# Reading a minibinder interface on an RpiR-type helix-turn-helix domain

Our target is an HTH RpiR-type domain-containing protein from Lachnospiraceae, possibly just one domain of it. The site is a patch of helices and loops, rich in small polar and positively charged side chains.

Target sequence: MLLEKLQEHKNFTAHEKDVAEYILSHLDQISELSAGELAKASYTSKATVVRLSQKLGLNGFQDLKITLTAEINQKSGSINCLQTSR

Our starting minibinder, 92 residues long: SDARVERLMNEFEIPIPEELYSPKAVELFKKYMRRMVLAKTKAEKERIKEEFKREIKKVASPEDAFDFMNEIEDFREVVVKDDAAMAAAANQ

Computed backbone of the complex, before any changes:
Amino acid sequence: MLLEKLQEHKNFTAHEKDVAEYILSHLDQISELSAGELAKASYTSKATVVRLSQKLGLNGFQDLKITLTAEINQKSGSINCLQTSR
Amino acid sequence: SDARVERLMNEFEIPIPEELYSPKAVELFKKYMRRMVLAKTKAEKERIKEEFKREIKKVASPEDAFDFMNEIEDFREVVVKDDAAMAAAANQ
Repeated sequence: MLLEKLQEHKNFTAHEKDVAEYILSHLDQISELSAGELAKASYTSKATVVRLSQKLGLNGFQDLKITLTAEINQKSGSINCLQTSR
Repeated sequence: SDARVERLMNEFEIPIPEELYSPKAVELFKKYMRRMVLAKTKAEKERIKEEFKREIKKVASPEDAFDFMNEIEDFREVVVKDDAAMAAAANQ
């Protein structure tokens, strides 16, 4: 799971960890950010954002956003089903 | 030596999107990456990193220079970690 990989920091450099921690702290906002915007917000580089995405086995930052959003929605949907119905 | 330089640079360079940065800045970064791998001590690697940070400001926009200064710091970590791994293997 992508969230678990972001939490593990397996073989991440210091700046790759910074990107991962920003993503984990701002999960609801990531889909709205470009790679450049994420880099600026995390005080890293566009190259670091792309490199992290590739280390996670993904095809760049757009693929990361799609995969992450799908994973969050799956967890949120499961929690919503347990607590309330819409 | 040359194989190690190629391995470390290729593994790190692949995610640098050359279309996002000027060719002059990319060429300078590659030159300093090679020097970083070939440096014999941590003190030399630190000096090379600081020299690069000064030189990249001369050839890149402030935004791109900031990106490359982050990249050289991360690459220094990669090289130092590889040095430690090689030293540990040599002690076996």

Nothing here has been made or tested, so all structures and binding effects are predictions.

The site joins two stretches of the target, one around T13 and H15 and another around Y43 to R51. The binder lays its fifth helix across both, while its first two helices approach the second stretch. We compare each candidate with the baseline, the best design so far. Mutations always refer to the binder.

## L to K at position 20, E to I at position 73

This pair is predicted to bind far more weakly. In the baseline, L20 in helix 2 rests against target K46, and E73 in helix 5 against target H15. The candidate has no reliable pose. A lysine beside K46 might be repelled, but we cannot separate the two mutations.

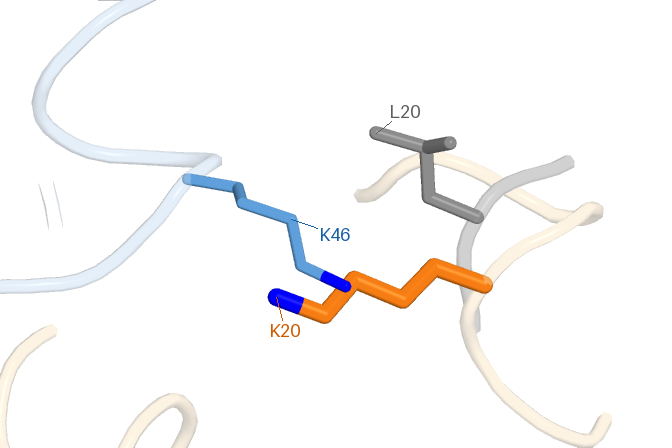
L to K at position 20 near target K46, overlaid on the earlier pose, with the old side chain gray, the new orange and the target blue. Dashes in these pictures mark polar contacts in a single prediction; some don't hold up in repeat predictions, and the text doesn't count them.

## P to D at position 15

Here we have a predicted loss. P15, in helix 2, lies against target V50 and R51, whereas aspartate finds no lasting contact. Binder I16 picks up target A47, but several helix 5 contacts go. A charged group is probably a poor substitute for proline's nonpolar ring here.

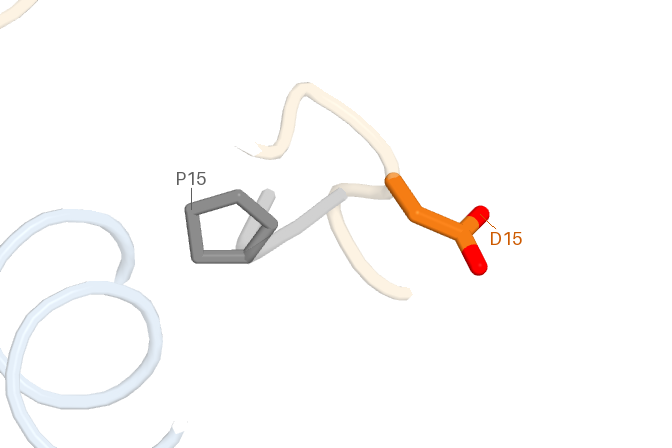
P to D at position 15, with the old binder overlaid on the new pose.

## V to Y at position 78

By the score, this candidate is far inferior. V78, in helix 5, only grazes target T13, yet with tyrosine the binder has no dependable pose. The ring may be too bulky, though so faint a contact explains little.

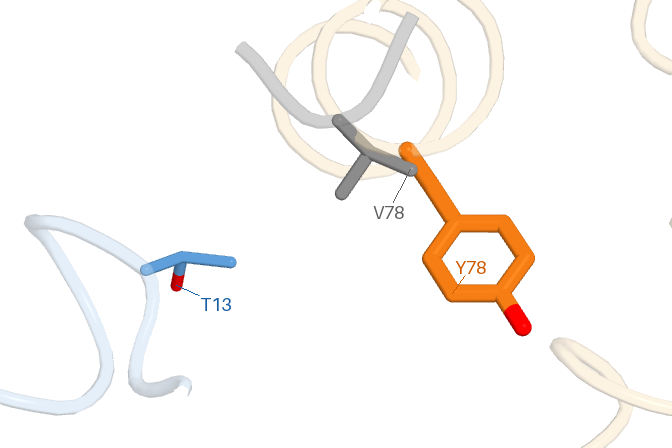
V to Y at position 78, beside target T13.

## A to G at position 25, V to T at position 59

Together these give a predicted gain, and both enter the baseline. They sit in helices 3 and 4, and neither position holds a steady contact with the target, before or after. Elsewhere, binder P15 loses touch with target R51. The contacts do not explain the gain, and we cannot credit either mutation alone.

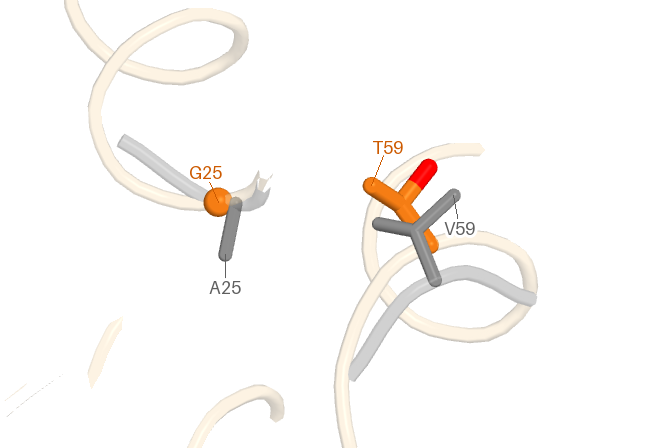
A to G at position 25 and V to T at position 59, with no target residue near enough to draw.

## E to A at position 71, E to Q at position 73

The result is a large predicted loss. Look at what E71 does from helix 5: it hydrogen-bonds to target S45 and T48, touches A47 and forms a salt bridge with R51. E73 merely brushes target H15. Alanine cannot supply those polar bonds, a plausible reason why no convincing pose emerges, although glutamine may contribute.

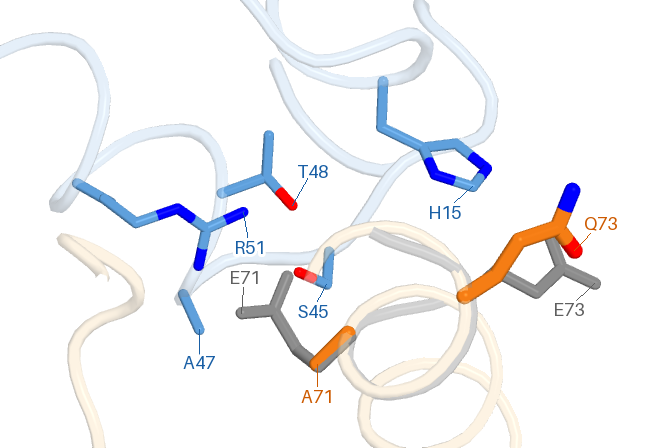
E to A at position 71 and E to Q at position 73, overlaid on the earlier pose, with target H15, S45, A47, T48 and R51.

## E to V at position 71

Predicted binding is much weaker, again without a reliable pose. This time position 71 changes alone. Valine can neither accept hydrogen bonds from target S45 and T48 nor balance R51, which suggests that the carboxylate anchors the interface.

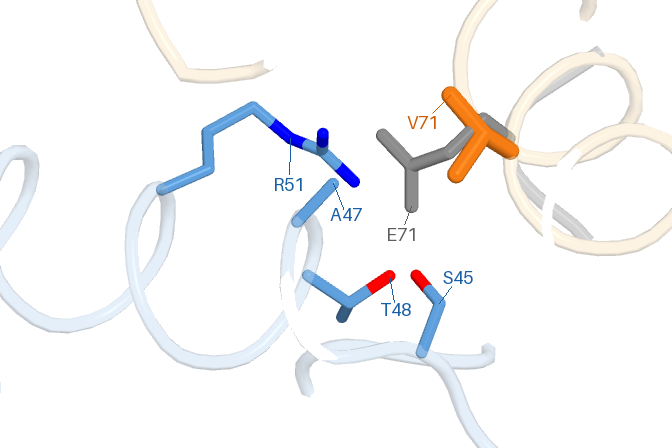
E to V at position 71, among target S45, A47, T48 and R51.

## E to Y at position 77

This mutation is far inferior by the score. E77, in helix 5, touches target T13 and hydrogen-bonds to the backbone of A14. Tyrosine keeps the touch but loses the bond, despite new contacts at binder N70. Acidic side chains suit the exposed backbone NH groups at the start of a helix, and that may be what is missing.

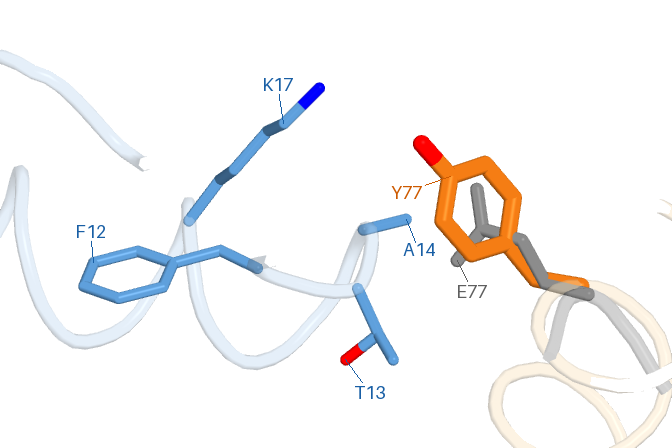
E to Y at position 77, with target F12, T13, A14 and K17.

## N to K at position 70

We predict tighter binding, and K70 joins the baseline. In helix 5, asparagine touches target H15 and hydrogen-bonds to the backbone of Y43. Lysine keeps both and also lies against Y43 and T44, while binder E73 gains a hydrogen bond to H15. The longer chain seems to cover this surface better while retaining a donor at its tip.

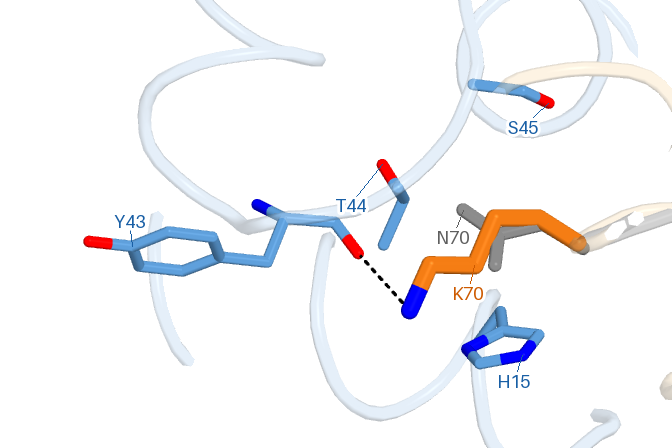
N to K at position 70, with target H15, Y43, T44 and S45.

## P to F at position 17

The candidate is superior by the score, so we carry F17 forward. Proline here in helix 2 has no steady contact, while phenylalanine reaches target A47. Its neighbour I16 now settles against target V50, R51 and Q54. The added nonpolar contact appears to outweigh a lost salt bridge between binder D67 and target K46.

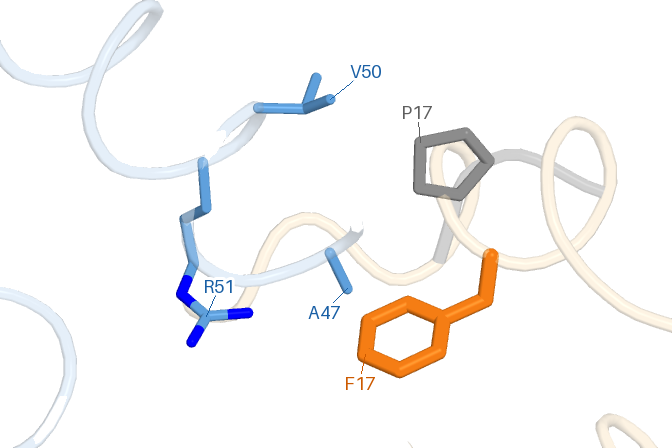
P to F at position 17, facing target A47, V50 and R51.

## E to L at position 71, E to D at position 73

These two bring a predicted loss. Leucine still touches target S45 and A47, but the hydrogen bonds to S45 and T48 and the salt bridge to R51 disappear. D73 touches target H15 without E73's hydrogen bond. New bonds from the binder backbone to R51 apparently cannot compensate, though the cost of each mutation is unclear.

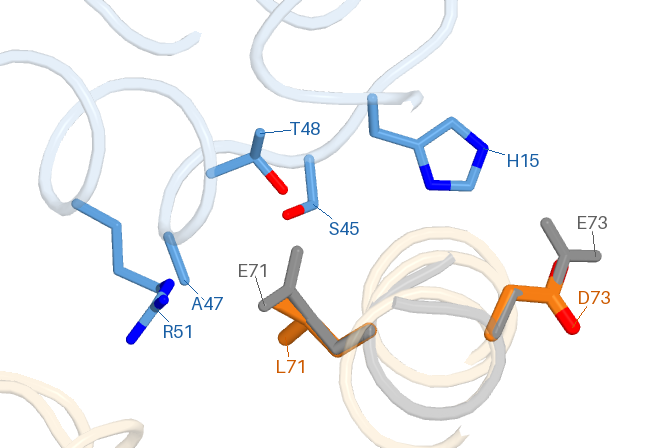
E to L at position 71 and E to D at position 73, with target H15, S45, A47, T48 and R51.

## F to Y at position 66, D to K at position 74

Binding is predicted to be far weaker. Both sit in helix 5. F66 leans on target Y43, a contact tyrosine loses. D74 hydrogen-bonds to target T13 and the H15 backbone and pairs with R51. K74 gives up these bonds, finds one to T48, and puts positive charge near R51. Charge reversal is a likely cause, but it is not isolated.

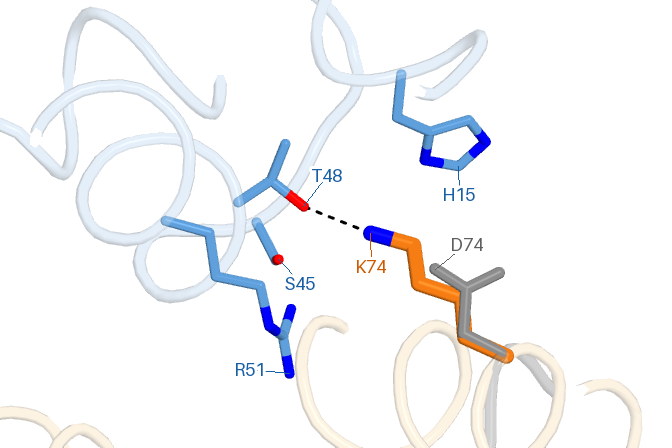
D to K at position 74, with the old binder overlaid on the new pose and target H15, S45, T48 and R51 drawn.

## E to S at position 63

Predicted binding is essentially unchanged, and we keep E63. This helix 5 glutamate forms a salt bridge with target K46 in the baseline, while serine makes no steady contact. Evidently not every salt bridge matters equally, perhaps because water competes for this one.

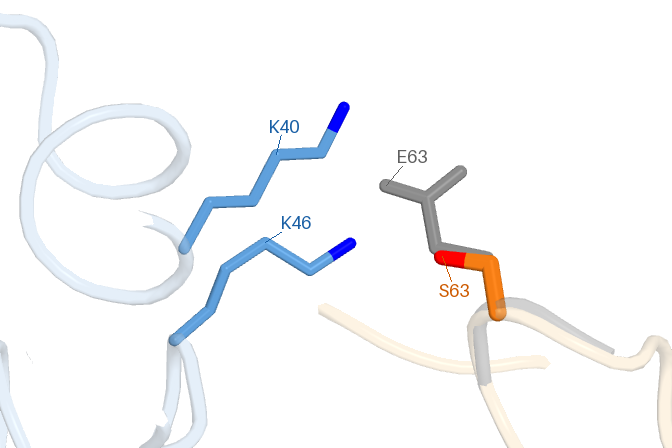
E to S at position 63, near target K40 and K46.

## K to R at position 70, E to D at position 71

The score rates this pair inferior. Arginine keeps the bond to the target's Y43 backbone and adds a backbone bond to H15, but stops lying against Y43. Aspartate holds target S45 and loses A47, T48 and R51. Being one carbon shorter than glutamate may be the trouble, though arginine could share responsibility.

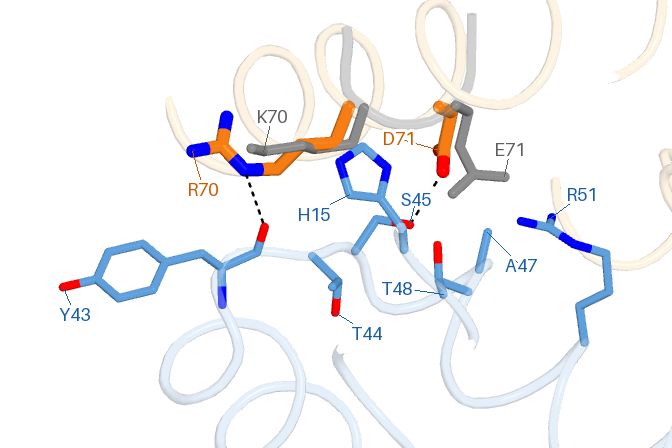
K to R at position 70 and E to D at position 71, with target H15, Y43, T44, S45, A47, T48 and R51.

## F to L at position 12

By the score it is about even, so the baseline stands. Binder F12, in helix 1, rests on target R51. Leucine does too, and adds a hydrogen bond through its backbone. An aromatic ring seems unnecessary here.

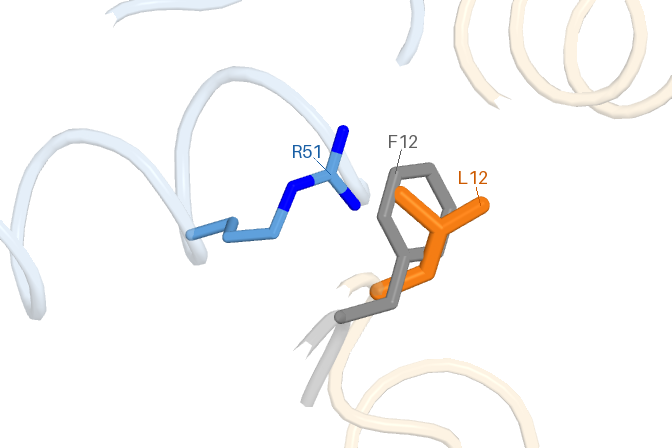
F to L at position 12, against target R51.

## L to V at position 20

This candidate is predicted to bind more weakly. L20 now spans target K46 and A47, while valine touches only K46. Both are nonpolar, so the difference is probably reach.

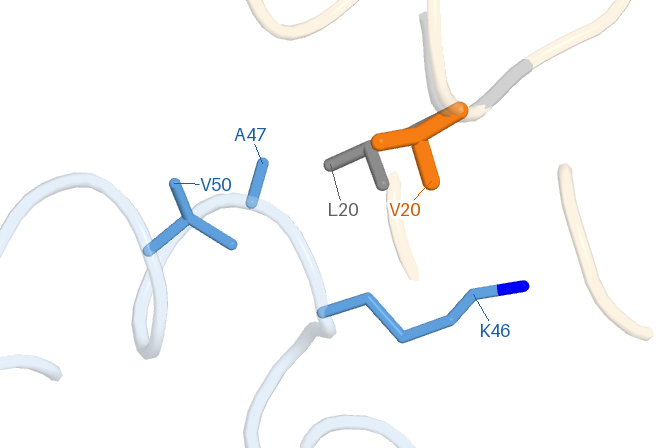
L to V at position 20, with target K46, A47 and V50.

## F to E at position 12

The outcome is a predicted loss. You might expect glutamate to pair with target R51, but it makes no lasting contact, and binder I16 loses R51 too. Since leucine is tolerated, this position seems to need a nonpolar surface against the arginine.

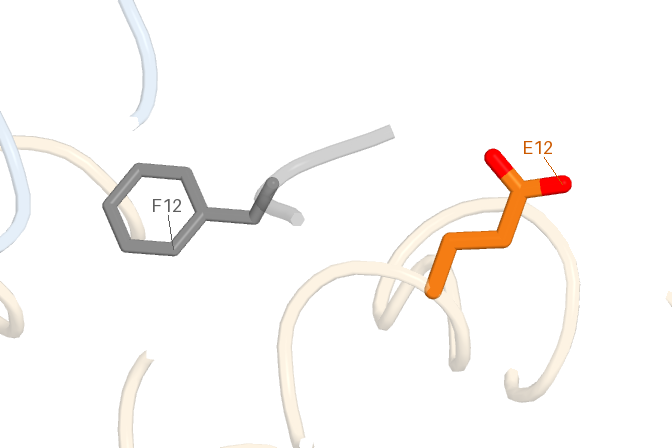
F to E at position 12, with the old binder overlaid on the new pose.

## What this target wants

The best design carries A to G at position 25, V to T at position 59, N to K at position 70 and P to F at position 17. It is far superior to the start by the score, with a confidently predicted interface.

Its sequence: SDARVERLMNEFEIPIFEELYSPKGVELFKKYMRRMVLAKTKAEKERIKEEFKREIKKTASPEDAFDFMKEIEDFREVVVKDDAAMAAAANQ

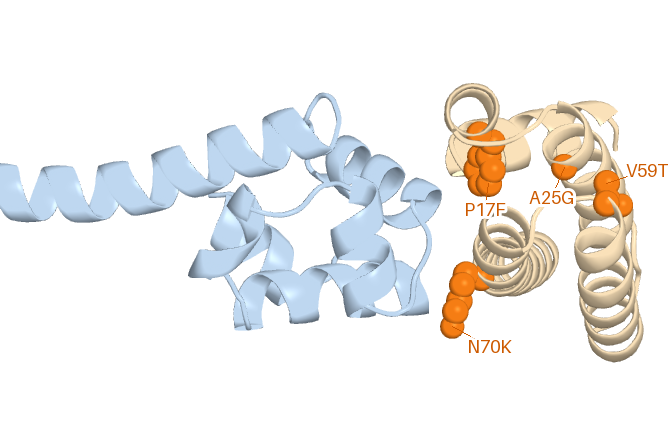
The final complex, target pale blue and binder pale orange, with side chains that differ from the start as orange spheres.

The predictions favor a polar core on binder helix 5. E71 reaches target S45, T48 and R51, and every candidate replacing it fares worse. E77 bonds to the target's A14 backbone, and K70 stretches across H15, Y43 and T44. D74, linking target T13, H15 and R51, also looks worth keeping, on less direct evidence. The salt bridge from binder E63 appears dispensable.

Alongside that core, they favor nonpolar side chains with enough reach: F or L at position 12 against target R51, I16 over V50, R51 and Q54, F17 on A47, and L20 across K46 and A47.

They argue against acids at binder positions 12 and 15, tyrosine at 77 or 78, and a shorter side chain at 20. Lysine at 20 or 74 is also suspect, though each appears only alongside another mutation. On this positively charged site, an acid seems most useful where it can also make well-placed hydrogen bonds.